# Minibinder variants against the regulatory protein RecX

The binder covers a surface of bacterial RecX built from helices and their connecting loops, where a hydrophobic patch of leucine, alanine and tryptophan lies beside charged and polar side chains. The binder itself has 63 residues in three helices. Nothing here was measured: all structures and effects on binding are computed predictions.

Target sequence: MGEDGAPRDERGAERNKRPEPSLKARALRFLAAREHSRVELARKLTRYTEDHDEIDRALDELAAKGWLSSRRFVESVVHRKSARLGAERIRQELRGHGIAAADSSEALDGLRASEGTRAYQLWLRRFGEVAEEPEARARQARFLIGRGFPAGIAQRIVRGAWQPTEDEGSEACGSSR

Starting binder: MSEKLLEELKKKIEEFRKKAKEKGYEEEVLAFIKAREKAILKEDAKEWHYREFIKALGDVLDR

Structure prediction before any mutation:
């Protein structure tokens, strides 16, 4: 990306640099690296202009053309973080990005449905086995809870009581009936 | 990464270049394709990164 004028020669250095990229071009460069939320991208673009309406117009165009997508951003966050974070921590991050509930609800439902499995796999990678001492089990549970996994799921995992086939989107004893 | 996935990606990129030309996409949009294509083709990118790129291109091509 970003070749200096063509041909790349003394003209570019002699006159001045190539014209500054448009706001849309700068946004596309950020999106080429990874998906972004609208809020995040707008913030990055304030480096280049104080005109917030200009930023909004550029982002509206990119969204209309499909370059900027809240749904793809949500999927990207889930992919990068779901192995290490529970649904509540991911929900908080998405809310901080201004993601509308309609754009995240399906992904969050999927995270809740897989929450026990994801917490179990994290626990298995980090600790590997049920600890014999109650204090060690409590510490392991606090680790999982601190990552955003539900306390009930975390407590069952560290005691060896979690079942891989249970419905993970709900409290198992109350809602599965 | 499988040779099949890489070949699929190359075909999608070529389709997108043709559509971008037909739609009068600006040079900046084509630079996005080049930057992402370069990263994917030169690195041991994970399969998910290729799938994400193909999905983004599909969304744009469908507009």
């Amino acid at each position: 990306m970003g070749e200096d004028g063509a041909p790349r020669d003394e003209r570019g250095a002699e006159r001045n640099k190539r014209p500054e990229p448009s706001l849309k071009a700068r946004a596309l460069r950020f999106l080429a690296a990874r998906e972004h939320s609208r809020v995040e991208l707008a913030r990055k673009l304030t480096r280049y202009t104080e005109d917030h309406d200009e930023i909004d117009r550029a982002l509206d165009e990119l969204a209309a053309k499909g370059w900027l997508s809240s749904r793809r951003f949500v999927e990207s966050v889930v992919h990068r973080k779901s192995a290490r974070l529970g649904a509540e921590r991911i929900r908080q991050e998405l809310r901080g990005h201004g993601i509308a509930a309609a754009d995240s609800s399906e992904a969050l439902d999927g995270l809740r449905a897989s929450e026990g499995t994801r917490a179990y796999q994290l626990w298995l990678r980090r600790f590997g086995e049920v600890a014999e001492e109650p204090e060690a089990r409590a510490r392991q549970a606090r680790f999982l809870i601190g990552r955003g996994f539900p306390a009930g799921i975390a407590q069952r995992i560290v005691r060896g009581a979690w079942q891989p086939t249970e419905d993970e989107g709900s409290e198992a004893c109350g809602s599965s009936r | 990464m499988s040779e099949k996935l890489l070949e699929e990606l190359k075909k999608k990129i070529e389709e997108f270049r043709k559509k971008a030309k037909e739609k009068g996409y600006e040079e900046e949009v084509l630079a996005f394709i080049k930057a992402r294509e370069k990263a994917i083709l030169k690195e041991d990118a994970k399969e998910w990164h290729y799938r994400e790129f193909i999905k983004a291109l599909g969304d744009v091509l469908d507009r």

## R63F

R63, the binder's last residue, rests against target K65 and G66. The R63F mutant is predicted to bind about as well as the starting design, which stays in place. The phenylalanine only grazes target K65 and the binder docks differently, with no evident advantage.

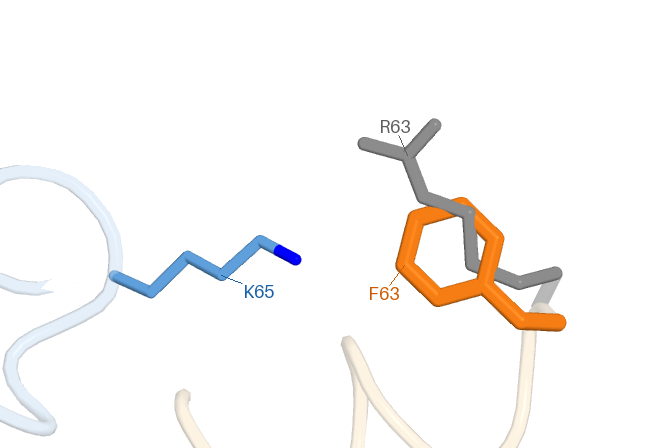
R63F beside target K65, with the old side chain in gray, the new one in orange and target residues in blue. Here and below, any dashes link polar atoms that lie close in one sampled model; the text goes by what most predictions agree on, which may be fewer bonds.

## R63M

Methionine replaces the same arginine beside target K65 and G66. In the calculations, R63M leaves binding essentially unchanged, and it is not kept. The methionine just brushes target K65, and the binder shifts so that its R36 leaves target A32 for R72. The terminal arginine's contacts appear dispensable.

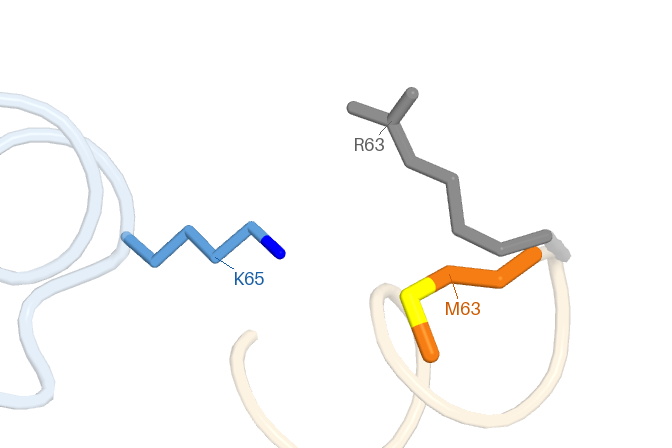
R63M beside target K65.

## A56E

Binder A56, in helix 3, sits against target R72. The predicted effect of A56E is strongly unfavorable, and it is dropped. No reliable binding arrangement emerges. Although glutamate can pair with arginine, there is probably too little room for it here.

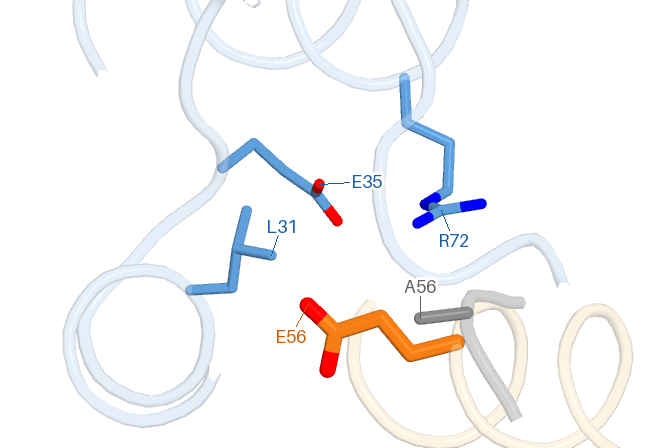
A56E overlaid on the earlier complex, with target L31, E35 and R72.

## V60K

Binder V60, in helix 3, covers target G66 and W67. V60K is expected to bind far more weakly than the best design so far and is discarded. The mutant cannot be placed with confidence, likely because a long, charged side chain suits this nonpolar contact poorly.

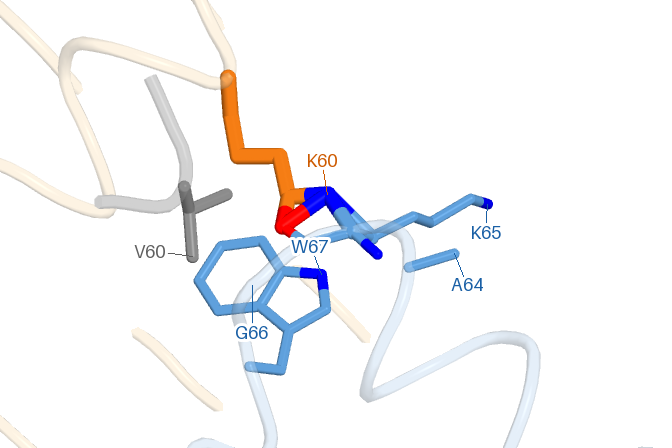
V60K with target A64, K65, G66 and W67.

## A45D

A45 lies in a binder loop and makes no consistent contact with RecX. Modelling predicts that A45D greatly strengthens binding, making it the best design so far. The aspartate lies against target H79, a plausible polar partner for a carboxylate. Binder R36 also gains a hydrogen bond to the target L31 backbone, and binder A39 meets target A33, although binder K55 loses its salt bridge to target E75. A foothold on the histidine may help seat helix 2.

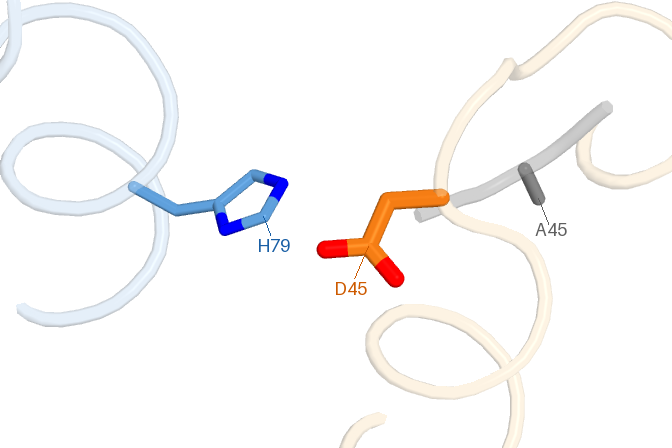
A45D beside target H79.

## A39L, D59P and V60D

Binder A39 touches target A33, binder D59 pairs with target R72, and binder V60 covers target G66 and W67. The computed effect of changing all three is strongly unfavorable, and none is kept. There is no dependable model of the complex. Proline may distort helix 3 and aspartate may bury a charge, but the causes cannot be separated.

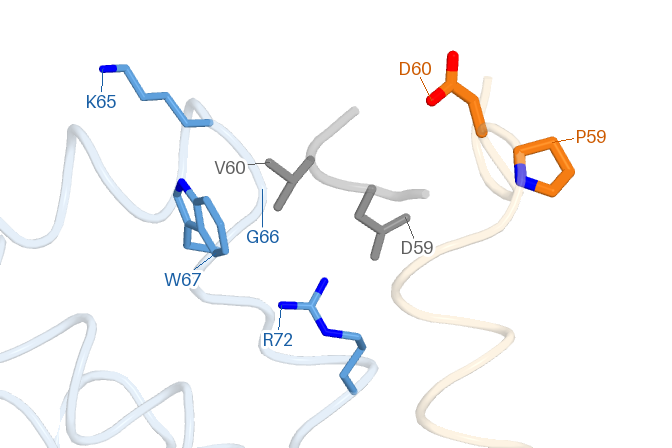
V60D and D59P overlaid on the earlier complex, with target K65, G66, W67 and R72.

## A31L

Binder A31, in helix 2, has no regular partner on RecX. A31L and the best design so far are predicted to bind alike, so alanine stays. The leucine only skims target R29 and A32, probably too far toward the rim to add useful burial.

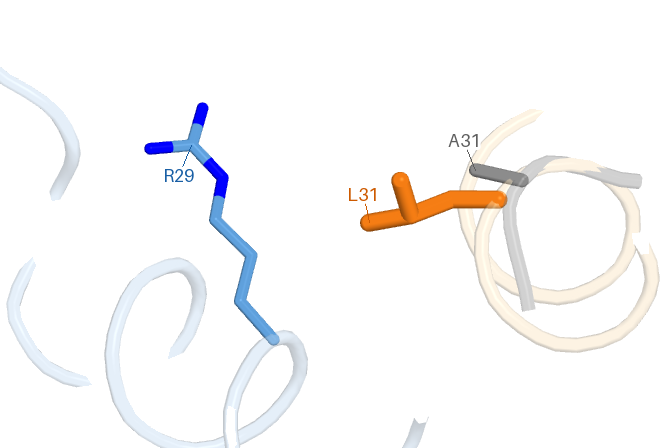
A31L beside target R29.

## A35F, W48Y and R63W

Binder A35 grazes target A32, binder W48 spans target E75, S76 and H79, and binder R63 contacts target A64 and K65. Together the changes weaken binding in the model and are set aside. The phenylalanine reaches target R29, the tyrosine keeps H79 and hydrogen-bonds to the E75 backbone, and the terminal tryptophan finds no lasting partner. The smaller ring at position 48 is one possible cost.

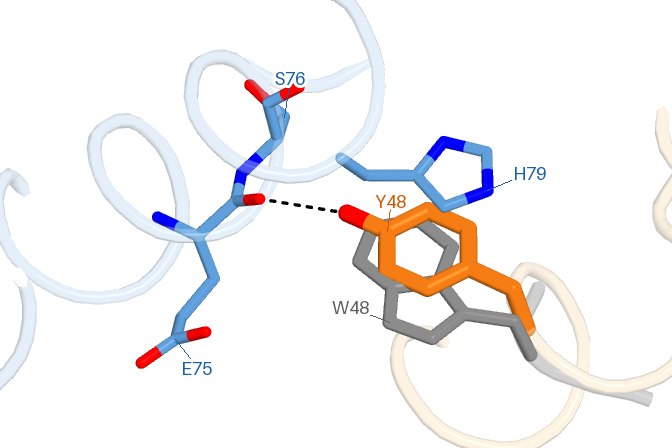
W48Y with target E75, S76 and H79.

## A39D

Binder A39, in helix 2, nestles against target A33. The predicted effect of A39D is strongly unfavorable, so alanine is retained. The aspartate hardly meets target A32 and A33, and binder R36 loses its hydrogen bonds to the target L31 and A32 backbone. A charge facing two alanines probably unseats this part of the helix.

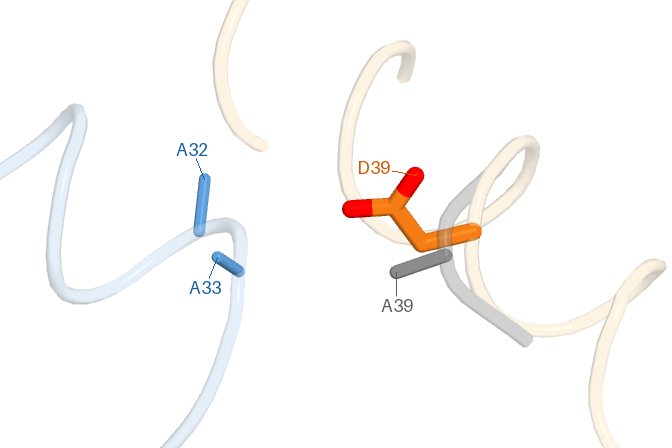
A39D with target A32 and A33.

## E52D

Binder E52, in helix 3, lightly touches target R72 and E75. E52D is predicted to bind more tightly than the best design so far and takes its place. The aspartate lies against target E35 despite their like charges. Binder K55 regains target E75 and binder F16 regains target W67, while binder V29 leaves W67 and R36 loses two hydrogen bonds. The shorter side chain may fit better, but these mixed contacts do not settle the reason.

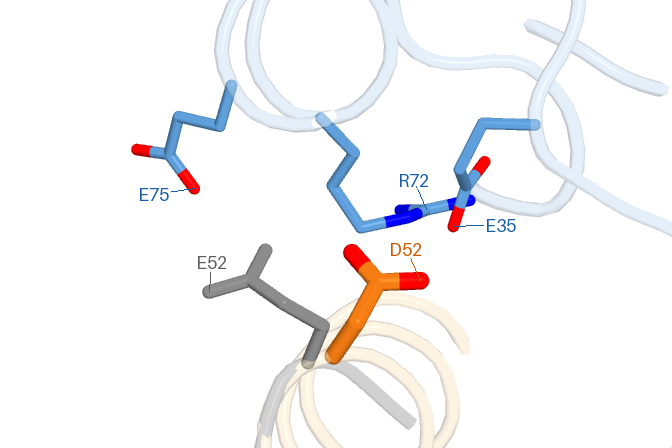
E52D with target E35, R72 and E75.

## F32M, D52N and R63L

Binder F32 lies on target L31, A32 and W67, binder D52 adjoins target E35, and binder R63 contacts target A63 through G66. The calculations give this mutant weaker binding, and it is dropped. Methionine keeps the ring's partners, asparagine makes only glancing contacts, and leucine has no steady partner. Losing the aromatic surface could matter, though no single change can be blamed.

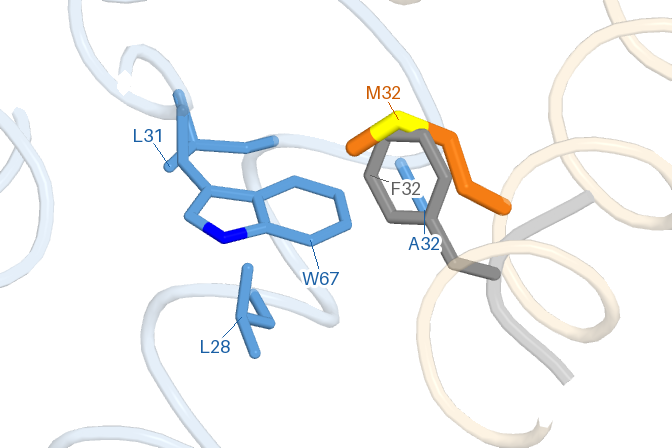
F32M with target L28, L31, A32 and W67.

## A39R, D45F and A56G

Binder A39 and A56 touch target A33 and R72 respectively, while binder D45 hydrogen-bonds to target H79. The modelled effect of these changes is strongly unfavorable, and all are discarded. The binder has no convincing placement. Crowding at 39, loss of the hydrogen bond and a helix loosened by glycine could each contribute.

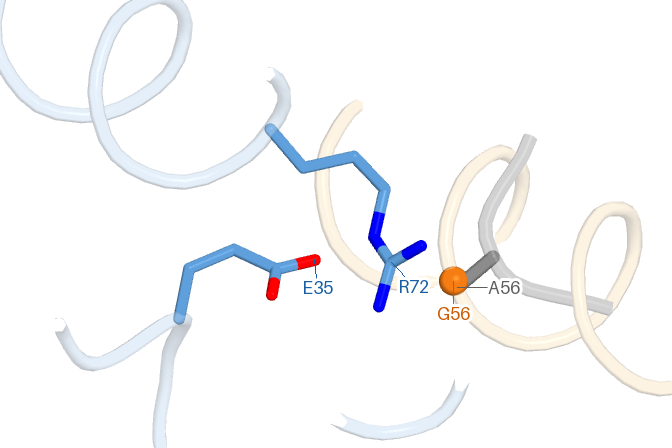
A56G with target E35 and R72.

## W48Y

Binder W48, in helix 3, lies across target E75, S76 and H79. On its own, W48Y is expected to bind more weakly than the best design so far, so tryptophan stays. The tyrosine retains target H79 and hydrogen-bonds to the S76 backbone, which apparently does not make up for the broader ring.

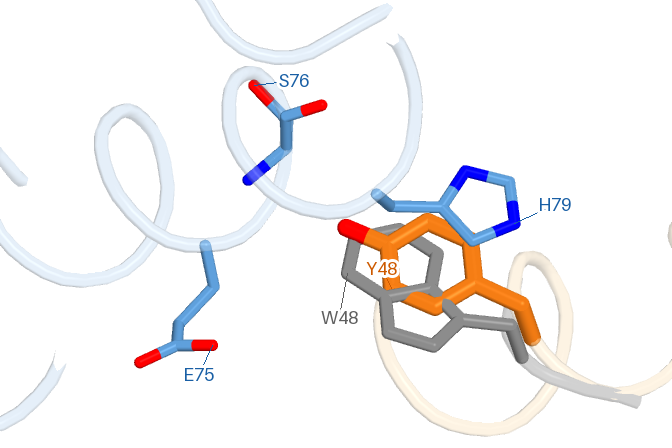
W48Y with target E75, S76 and H79.

## F16R

Binder F16 reaches from helix 1 to target W67. F16R weakens predicted binding and is not adopted. The arginine makes no stable contact with RecX, although binder R36 gains hydrogen bonds and a salt bridge. A charged group likely serves the hydrophobic cluster around target W67 less well.

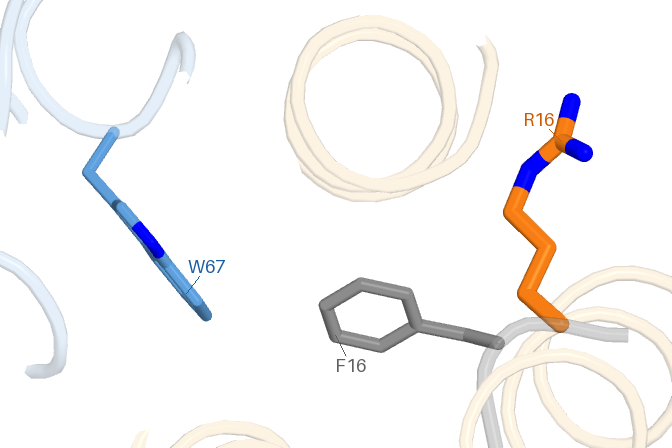
F16R beside target W67.

## F16Y, A39L and D45L

Binder F16, A39 and D45 contact target W67, A33 and H79 respectively. The computed effect of the combination is strongly unfavorable, and it is rejected. The leucine at 39 still meets target A33, but the other two residues disengage, and binder W48 slips off target E75 and S76. A loosened hold around target H79 is a plausible explanation.

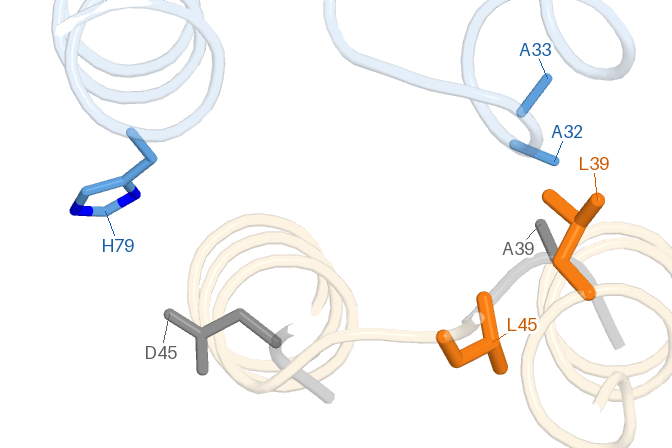
A39L and D45L with target A32, A33 and H79.

## D59L

Binder D59, in helix 3, forms a salt bridge with target R72. D59L is predicted to bind much like the best design so far, which remains in place. The leucine has no persistent partner, while binder E26, E28 and V29 pick up contacts. Either these compensate or the salt bridge contributes little.

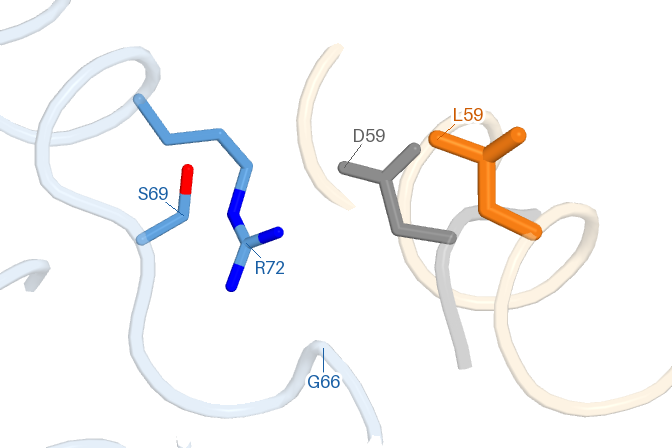
D59L with target G66, S69 and R72.

## Y25M, L30A and F53L

Binder Y25 and L30 in helix 2 and F53 in helix 3 all lack steady contact with RecX. In the model, the three changes together strengthen binding, giving a new best design so far. Only the methionine reaches the target, brushing W67. Binder E28 and V29 now meet that tryptophan in place of F16, and binder R36 regains its hydrogen bond to the target L31 backbone. Repacking within the binder may present helix 2 better, with no one change clearly responsible.

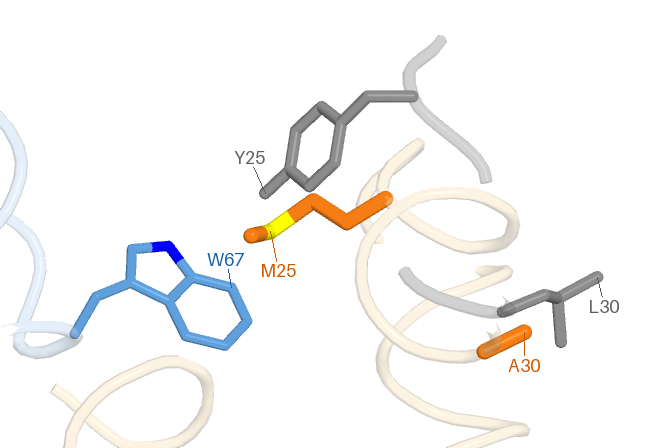
Y25M and L30A with target W67.

## E43K

E43 sits in a binder loop without a partner on RecX. The predicted effect of E43K is neutral, and glutamate is kept. The lysine also stays clear of the target, which probably explains why reversing the charge matters little.

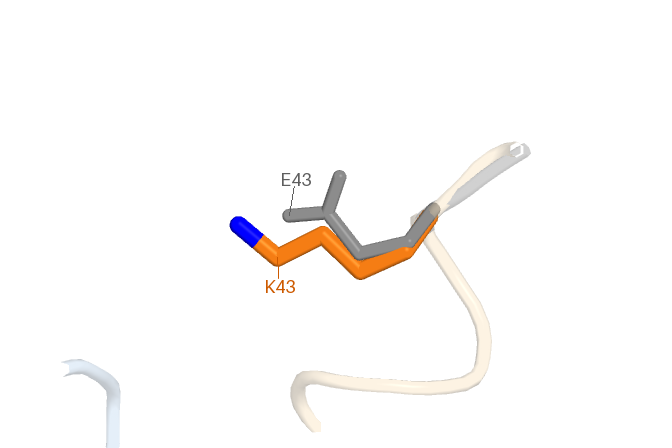
E43K, with no target residue near enough to show.

## E28A

Binder E28, in helix 2, leans on target L28 and W67. E28A is expected to bind about as well as the best design so far and is not carried forward. Both contacts disappear, as does a salt bridge between binder D59 and target R71, suggesting that these add little.

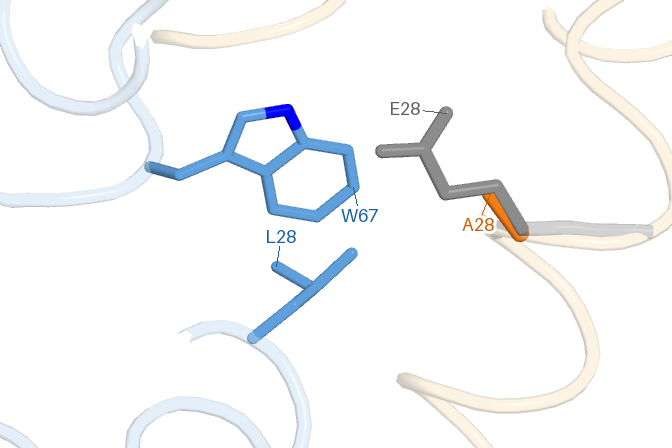
E28A with target L28 and W67.

## What RecX wants from a binder

The best design overall carries Y25M, L30A, A45D, E52D and F53L. Its interface is modelled with confidence, and it is predicted to bind far better than the start.

Final binder: MSEKLLEELKKKIEEFRKKAKEKGMEEEVAAFIKAREKAILKEDDKEWHYRDLIKALGDVLDR

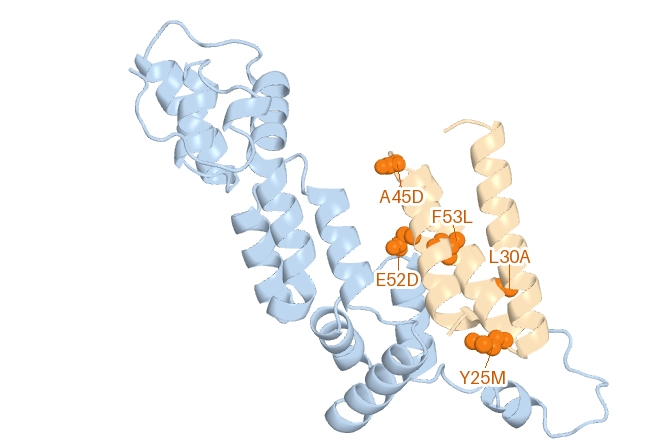
The final complex, with RecX in pale blue, the binder in pale orange and side chains that differ from the start as orange spheres.

The predictions favor nonpolar cover for target L28, L31, A32 and W67, supplied by binder V29, F32 and V60, with phenylalanine retained at 16. At target H79, they favor an aspartate at binder position 45 and the broad ring of W48. Small residues suit binder positions 39 and 56, and aspartate is preferred to glutamate at 52. Binder R36 hydrogen-bonds to the target backbone, though no mutant tests it directly.

The changes to avoid are charges at binder positions 16, 39, 56 and 60, and tyrosine at 48. The single changes tried at 28, 31, 43, 59 and 63 make little predicted difference, even when they remove a visible contact.